# Redesigning a minibinder for a Helotiales phosphatase

The target is a protein-tyrosine-phosphatase from Helotiales.

Target sequence: MSTEPISVLFVCLGNICRSTMAEGIFRSMVSQGPYASLISNVDSCGTFIPVSINDFKNFEYIFAMDSNNLEDLLSLKQRTEGKAKVMLFGEYAGGSSPEEVDDPYYGGNDGFKAAYEQCTRFSKNFLKSTFPDVEK

Starting minibinder: MIEGFSKEEIAELVRKLRRVFRSAESFDDMAEKLKKVLEDNGVDVDEIIAEYFPDVEDENNAVLAVVQMFYDLAKEYGIRLNQ

Predicted structure:
Amino acid sequence: MSTEPISVLFVCLGNICRSTMAEGIFRSMVSQGPYASLISNVDSCGTFIPVSINDFKNFEYIFAMDSNNLEDLLSLKQRTEGKAKVMLFGEYAGGSSPEEVDDPYYGGNDGFKAAYEQCTRFSKNFLKSTFPDVEK
Amino acid sequence: MIEGFSKEEIAELVRKLRRVFRSAESFDDMAEKLKKVLEDNGVDVDEIIAEYFPDVEDENNAVLAVVQMFYDLAKEYGIRLNQ
């Protein structure tokens, strides 16, 4: 089994607050918990820091915030031999089906708080799933 | 109201805001820190909320909407954040 730390990239190609918020939540959870040595890099991309072909080689996980982001990322991945797992972050929702982190701008009074809480839950579930022996 | 910021000032503001996302401990902590950064950089947050988001009753969500406005402005200017 590999003992090398993993790297994670969060991508939103529209509303950049989603991926930036997901990065911050995940980074804080990793640094404040038992996962600090298991995660080598956490970053986010979008309009301001574009996704590059090398990201598919450099990151083990590339998380899309919604289905439109995911479709765009999968299209880009077809142009590379990179091994990154490109998937919806909401696959780690913990329920019977994946969730999307919708554009919080149109989510009413609590749209941004709801997105924050989604990203917190997905981060927690991902770390537990990926490193099941750490919190025992 | 957002007028009067140069492209360079917007880029620096967005970098400062991004750092808050990386250090926040809760949603409310994040919103409070973001509001402080905006105010320290000359943004009248309460005025923008009153003008553009009068129907958003939760102040902390409204602060995030203001942050998104600045991110949208940075996008309009073609700003790139390299690291």
């Amino acid at each position: 089994m590999s003992t090398e730390p993993i790297s994670v990239l969060f991508v939103c190609l529209g509303n950049i607050c989603r991926s930036t918020m997901a990065e911050g939540i995940f980074r804080s959870m990793v640094s404040q918990g038992p996962y600090a040595s298991l995660i080598s890099n956490v970053d986010s991309c979008g309009t301001f820091i574009p996704v590059s072909i090398n990201d598919f080689k450099n990151f083990e996980y590339i998380f899309a915030m919604d289905s439109n982001n995911l479709e765009d990322l999968l299209s880009l991945k077809q142009r590379t031999e990179g091994k990154a797992k490109v998937m919806l972050f909401g696959e780690y929702a913990g329920g019977s089906s994946p969730e999307e982190v919708d554009d919080p701008y149109y989510g009413g009074n609590d749209g941004f708080k709801a997105a924050y809480e989604q990203c917190t839950r997905f981060s927690k579930n991902f770390l537990k799933s990926t490193f099941p022996d750490v919190e025992k | 109201m957002i007028e009067g910021f140069s492209k360079e000032e917007i880029a620096e503001l967005v970098r400062k805001l991004r750092r808050v996302f990386r250090s926040a401990e809760s949603f409310d902590d994040m919103a409070e820190k973001l509001k402080k950064v905006l105010e320290d950089n000359g943004v009248d947050v309460d005025e923008i909320i009153a003008e553009y988001f009068p129907d958003v009753e939760d102040e902390n969500n409204a602060v995030l909407a203001v942050v998104q406005m600045f991110y949208d402005l940075a996008k309009e200017y073609g700003i790139r954040l390299n690291q």

All structures and binding effects here come from computation, not from experiment.

## I2L + L64M + K75E

Swapped into the starting design, our first parent, I2L + L64M + K75E leaves predicted binding about the same. Binder position 2 stays clear of the target, and Met64 rests on target Phe112 as leucine did. In helix 4, Glu75 keeps lysine's contact with target Thr47 but loses Phe48. The parent stays.

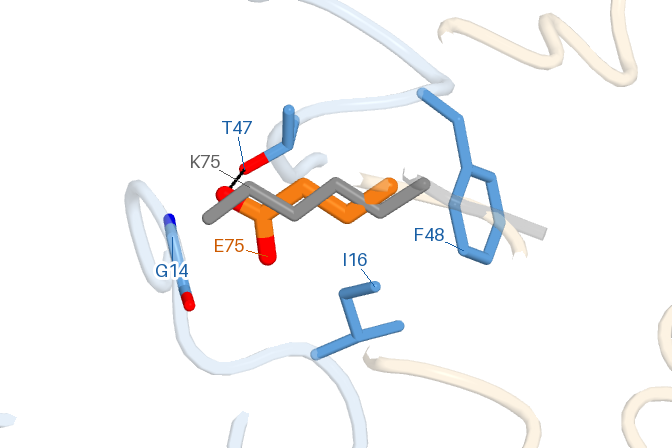
K75E near target Thr47 and Phe48, with the old side chain gray, the new one orange and target residues blue. These views use one predicted model apiece and draw its polar contacts as dashes; some don't hold up in repeat predictions, and the text doesn't count them.

## F21W + F27Y + Q68Y

In simulations, the F21W + F27Y + Q68Y variant is predicted to bind far less favorably than the parent. Tyr27 keeps phenylalanine's partners, but Trp21 and Tyr68 both reach target Met21, and Tyr68 gives up glutamine's hydrogen bond to target Asn15. Binder Arg18 and Arg22 each lose a salt bridge, so the extra bulk may be displacing helix 1.

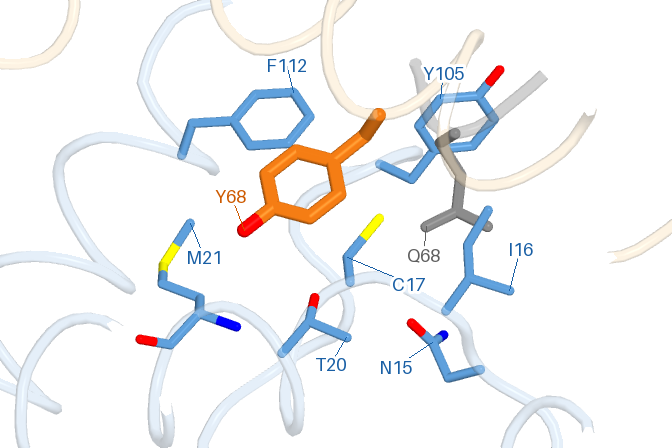
Q68Y among target Asn15, Cys17, Met21 and Phe112.

## A65L + R80L + L81I

The predicted interface for A65L + R80L + L81I is likely on a par with the parent's. Leu65 packs against target Tyr105 and Phe112, which alanine only grazed. In the binder's tail, Leu80 trades target Pro50 for Phe48 and Ile49, while Ile81 keeps only Phe48. The reshuffled packing brings no net gain.

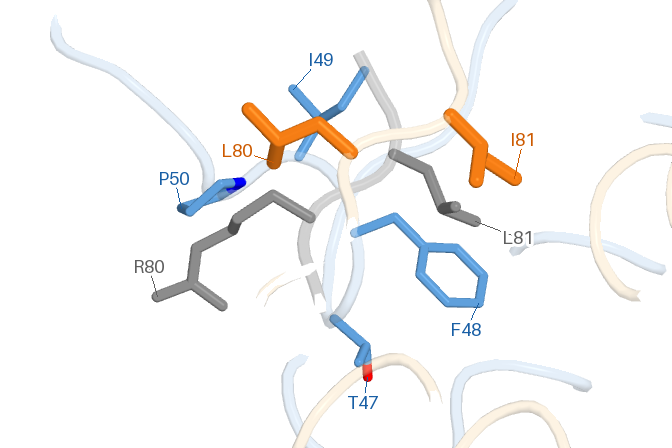
R80L and L81I beside target Phe48, Ile49 and Pro50.

## F27W + N61Y + R80F

With F27W + N61Y + R80F, the modelled association seems to deteriorate sharply. No reliable pose emerges, so there are no new contacts to read. In the parent, binder Phe27 lies against target Phe112, Lys113 and Tyr116, and Asn61 hydrogen-bonds to the backbone nearby. Larger rings may not fit there.

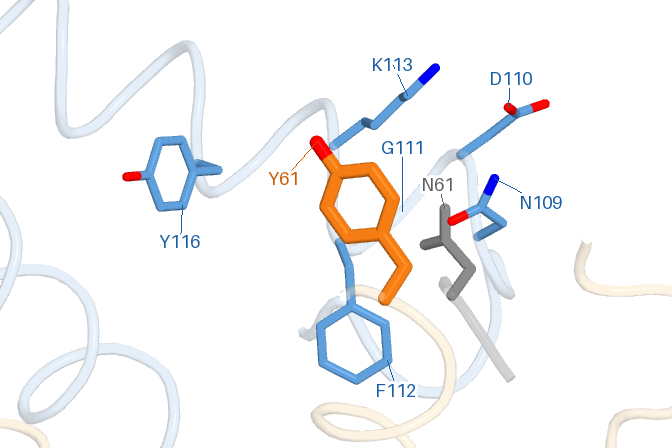
N61Y with the target stretch from Asn109 to Lys113.

## R18N + F21E + L81Y

Introducing R18N + F21E + L81Y impairs predicted binding. Asn18 loses arginine's salt bridges to target Glu23 and Asp43 and its hydrogen bond to Ser44. Glu21 touches target Thr20 but not Met21, and Tyr81 lets go of target Ile49. Placing a charge where phenylalanine met a greasy surface is one plausible cost.

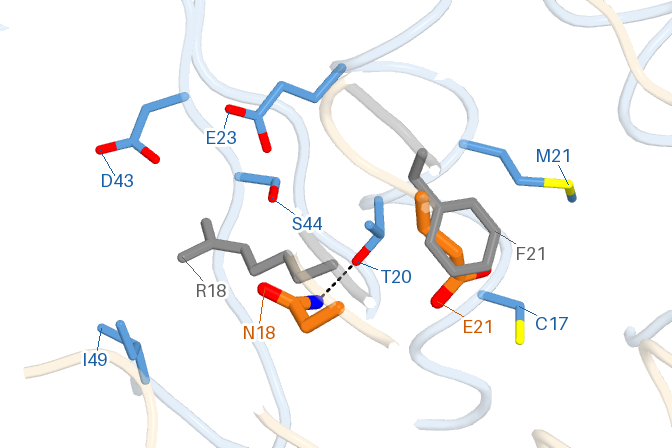
F21E and R18N facing target Thr20, Met21, Glu23 and Asp43.

## R22Q + A24R + Y71T

The R22Q + A24R + Y71T variant is predicted to bind less favorably than the parent. Neutral Gln22 cannot replace arginine's salt bridges to target Glu23 and Asp43, and Arg24 only brushes target Ser28. Thr71 keeps target Ile16 but loses Phe48, which the tyrosine ring reached. Either loss could matter.

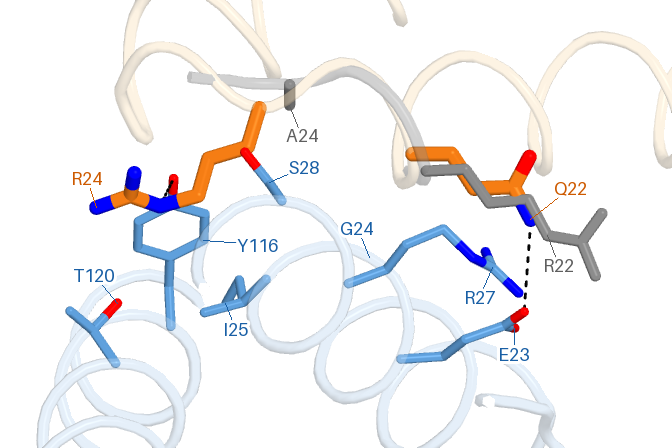
R22Q and A24R near target Glu23, Arg27 and Ser28.

## E57S + D58N + N61T

For E57S + D58N + N61T, the computed interface is likely worse than the parent's. All three new residues hydrogen-bond to target Asn109. Thr61, however, drops asparagine's bonds to the backbone of target Gly111, Phe112 and Lys113, and extra bonds to Asn109 apparently do not compensate.

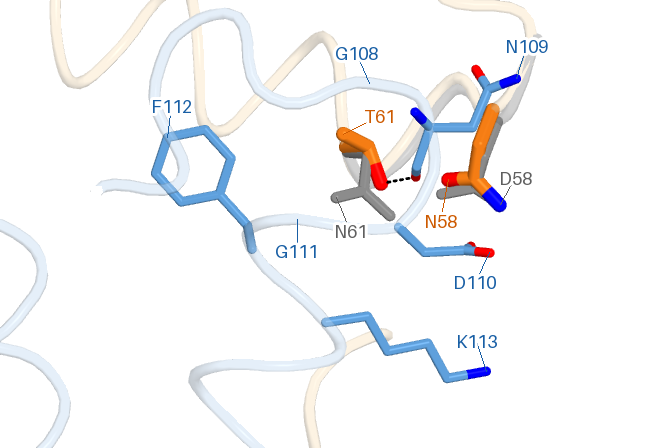
N61T and D58N along target Asn109 to Lys113.

## F27H + E57A + R80V

With F27H + E57A + R80V, predicted association seems much weaker, and the binder cannot be placed with confidence. The parent's Glu57 bonds to target Asn109 through backbone, and its Arg80 touches target Pro50. Since Leu80 was tolerated, suspicion leans toward polar histidine replacing Phe27, though that change is not isolated.

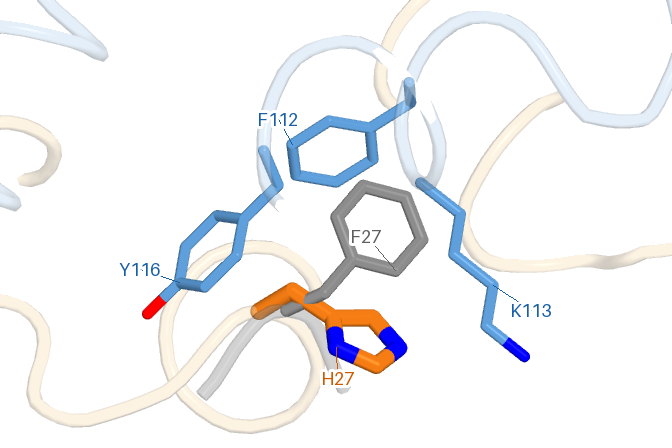
F27H beside target Phe112, Lys113 and Tyr116.

## R18V + V56Q + Y71M

Swapping in R18V + V56Q + Y71M barely alters predicted binding. Val18 exchanges arginine's salt bridges for packing on target Thr20, so those bridges appear dispensable in this combination. Met71 keeps target Ile16 and Phe48 and adds Cys17, while Gln56 stays peripheral. The parent is retained.

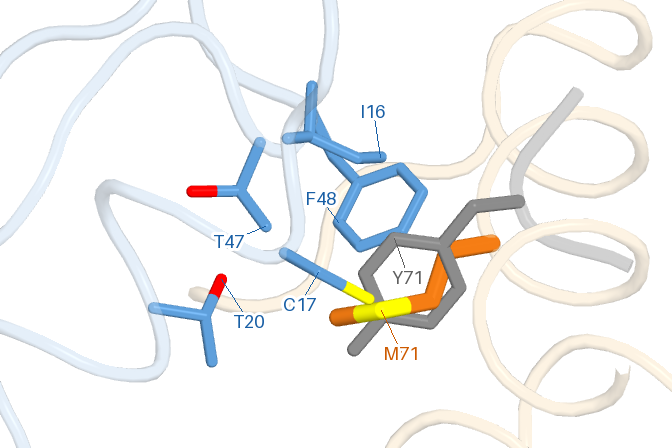
Y71M among target Ile16, Cys17 and Phe48.

## F21M + F27Q + M30I

From simulations, F21M + F27Q + M30I is expected to bind far less favorably than the parent, with no dependable pose. The three original side chains cover a largely hydrophobic patch that includes target Met21, Phe112 and Tyr116. Polar glutamine and branched isoleucine may cover it poorly, and once again a large drop accompanies the loss of binder Phe27.

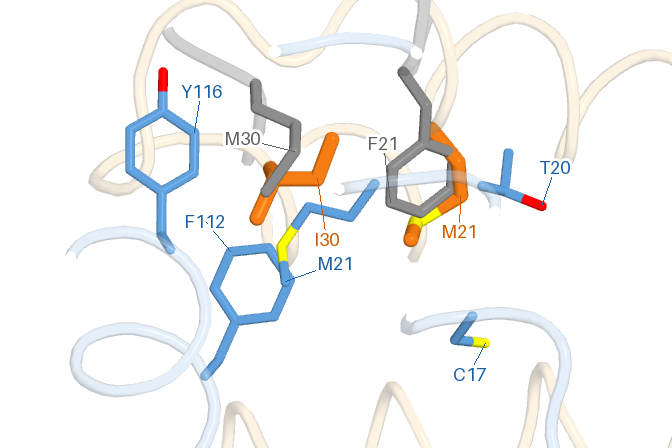
F21M and M30I near target Met21, Phe112 and Tyr116.

## S26I + Y71H + L81W

The modelled interface for S26I + Y71H + L81W is likely far worse than the parent's. Ile26 preserves the backbone hydrogen bond to target Tyr116. His71 loses target Phe48, as threonine did, and Trp81 trades target Ile49 for Ile16. These modest shifts do not explain so large a drop.

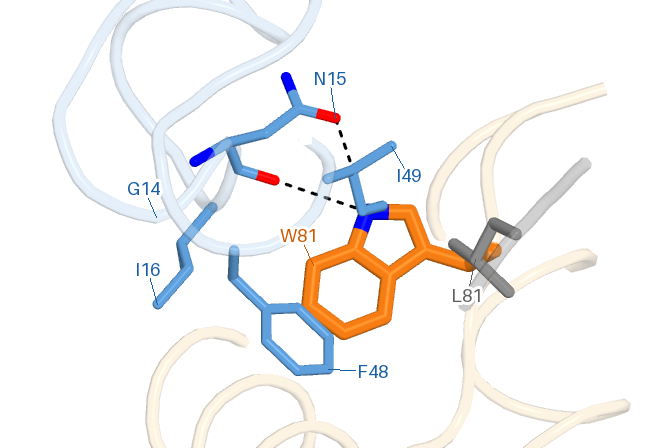
L81W beside target Ile16, Phe48 and Ile49.

## F21M + V56I + A65H

With F21M + V56I + A65H, the predicted association seems to improve, and this variant becomes the parent. Binder Met21 keeps target Thr20 and Met21 and also reaches Cys17, perhaps because it flexes where a ring cannot. Ile56, in a loop, now meets target Gly108, and His65 packs against target Tyr105 and Phe112. Leu65 made those same contacts without a net gain, so packing there may not be the whole explanation.

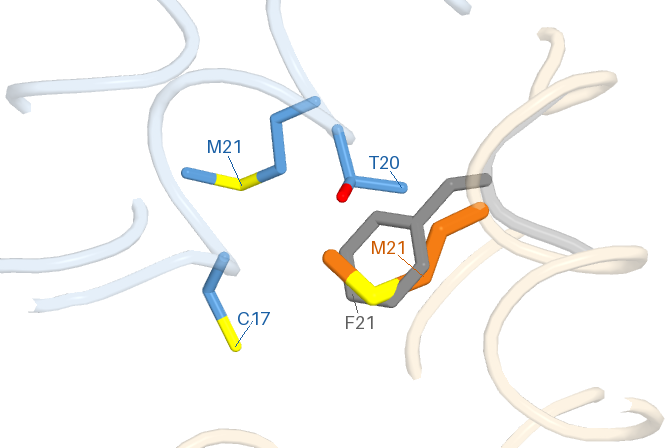
F21M against target Cys17, Thr20 and Met21.

## M21F + N61H + N82Q

Placed in the new parent, M21F + N61H + N82Q weakens predicted binding. Restoring Phe21 forfeits target Cys17. His61 packs more widely than asparagine but loses the bond to the target's Lys113 backbone, and Gln82 makes no lasting contact. The result fits a preference for methionine at 21 without proving it.

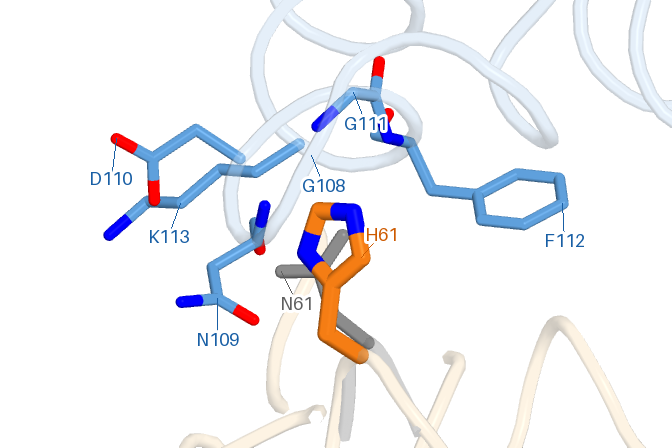
N61H alongside target Asn109 to Lys113.

## I56V + Y71F + K75Q

The I56V + Y71F + K75Q variant is predicted to bind about as favorably as the parent. Val56 loses target Gly108, Phe71 keeps tyrosine's partners and adds target Asn15, and Gln75 gains a hydrogen bond to target Thr47. The hydroxyl at binder position 71 looks unnecessary, but none of the changes is kept.

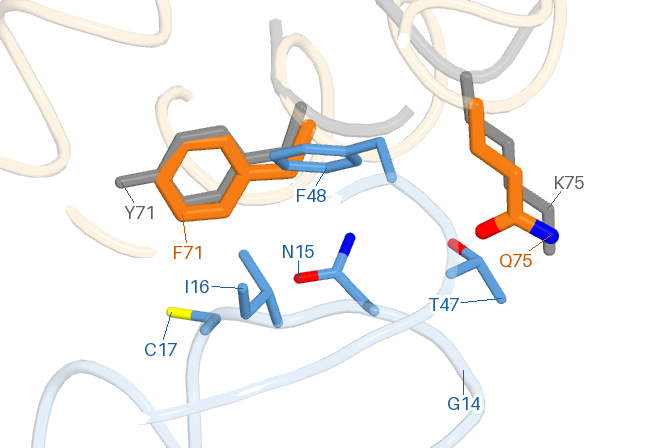
Y71F and K75Q near target Ile16, Thr47 and Phe48.

## N61E + Q68H + K75E

The predicted interface for N61E + Q68H + K75E is likely better than the parent's, and all three changes carry forward. Glu61 keeps the bonds to the backbone of target Gly111, Phe112 and Lys113. These sit at the start of a helix, where exposed NH groups generally welcome a negative charge.

His68 retains glutamine's bond to target Asn15, adds one to Asp103, and packs on Tyr105 and Phe112. Binder Asp58 also gains a salt bridge to target Lys113. Glu75 touches target Thr47 just as lysine did and featured in an earlier tie, so the other two changes are likelier contributors.

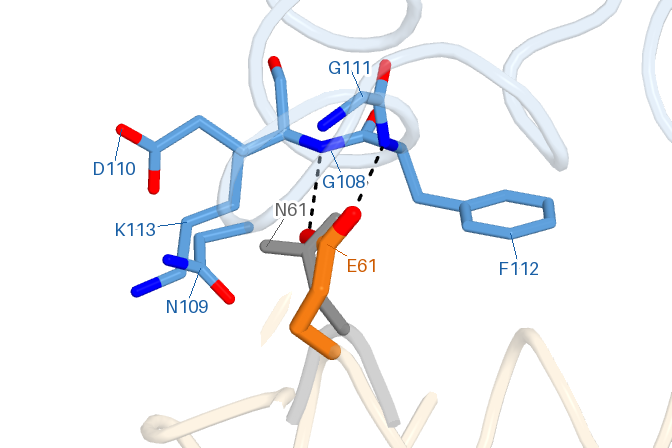
N61E beside target Gly111, Phe112 and Lys113.

## L64F + H65P + E75K

With L64F + H65P + E75K, the computed association seems to deteriorate. Phe64 adds target Met21 to its Phe112 contact, and Lys75 still touches target Thr47. Pro65 keeps histidine's packing but loses its hydrogen bond to the target's Tyr105 backbone, and proline may also distort helix 4. Binder Asp58 loses its salt bridge too.

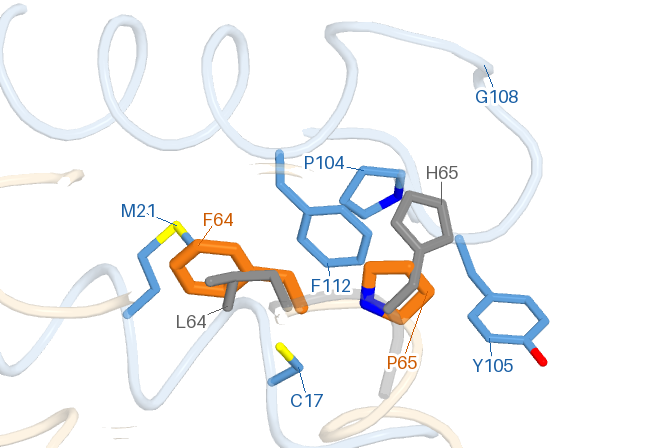
H65P and L64F near target Met21, Tyr105 and Phe112.

## R22W + E25D + R80K

Adding R22W + E25D + R80K to the parent impairs predicted binding. Trp22 lies against target Glu23 and Arg27 but cannot form arginine's salt bridges, echoing Gln22. Lys80 slips off target Pro50 and only skims Phe48. A new hydrogen bond from Asp25 to target Gln32 apparently cannot offset these losses.

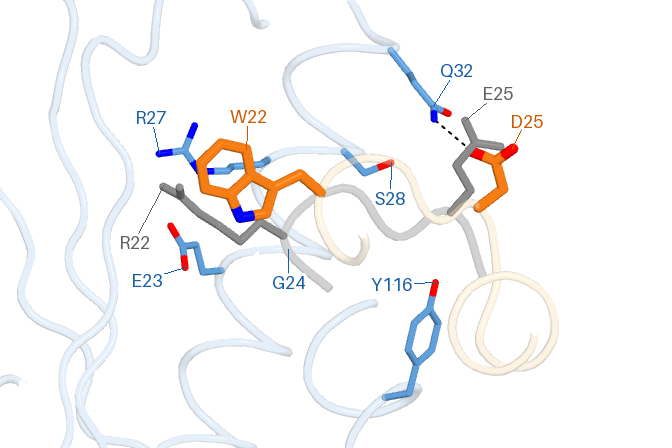
R22W and E25D near target Glu23, Arg27 and Gln32, with the old binder laid onto the new pose.

## The resulting design

The best design overall carries F21M + V56I + N61E + A65H + Q68H + K75E. It is predicted to bind far better than the start, with a confidently modelled interface.

Final sequence: MIEGFSKEEIAELVRKLRRVMRSAESFDDMAEKLKKVLEDNGVDVDEIIAEYFPDIEDENEAVLHVVHMFYDLAEEYGIRLNQ

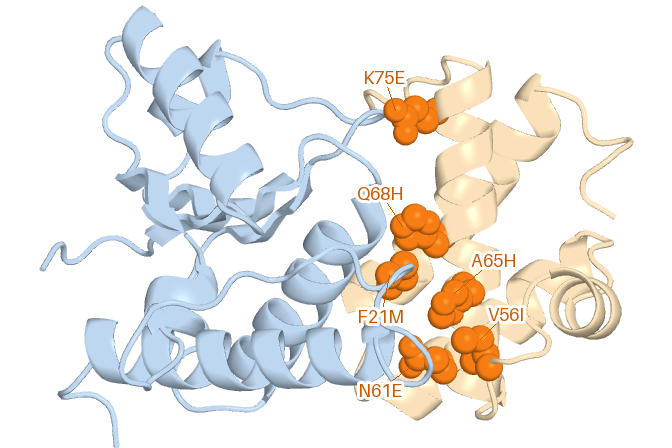
The whole final complex, with the target pale blue, the binder pale orange and side chains that differ from the start as orange spheres.

## What this target wants

Because changes came in groups, these preferences are inferences. The predictions favor hydrophobic cover over target Met21, Phe112 and Tyr116, supplied by binder Met21, Phe27, Met30 and Leu64. Every variant that replaces Phe27 fares far worse, even with tyrosine.

Around that core, they favor glutamate at binder position 61 to accept backbone hydrogen bonds, and histidines at 65 and 68 that both pack and hydrogen-bond near target Tyr105. Arg22 pairs with target Glu23 and Asp43 and seems harder to replace than Arg18. Position 71 suits tyrosine, phenylalanine or methionine, all of which span target Ile16 and Phe48, while position 75 is permissive.

The predictions argue against threonine or rings at 61, proline at 65, small polar residues at 71, tryptophan or glutamate at 21, and bulky aromatics at 81.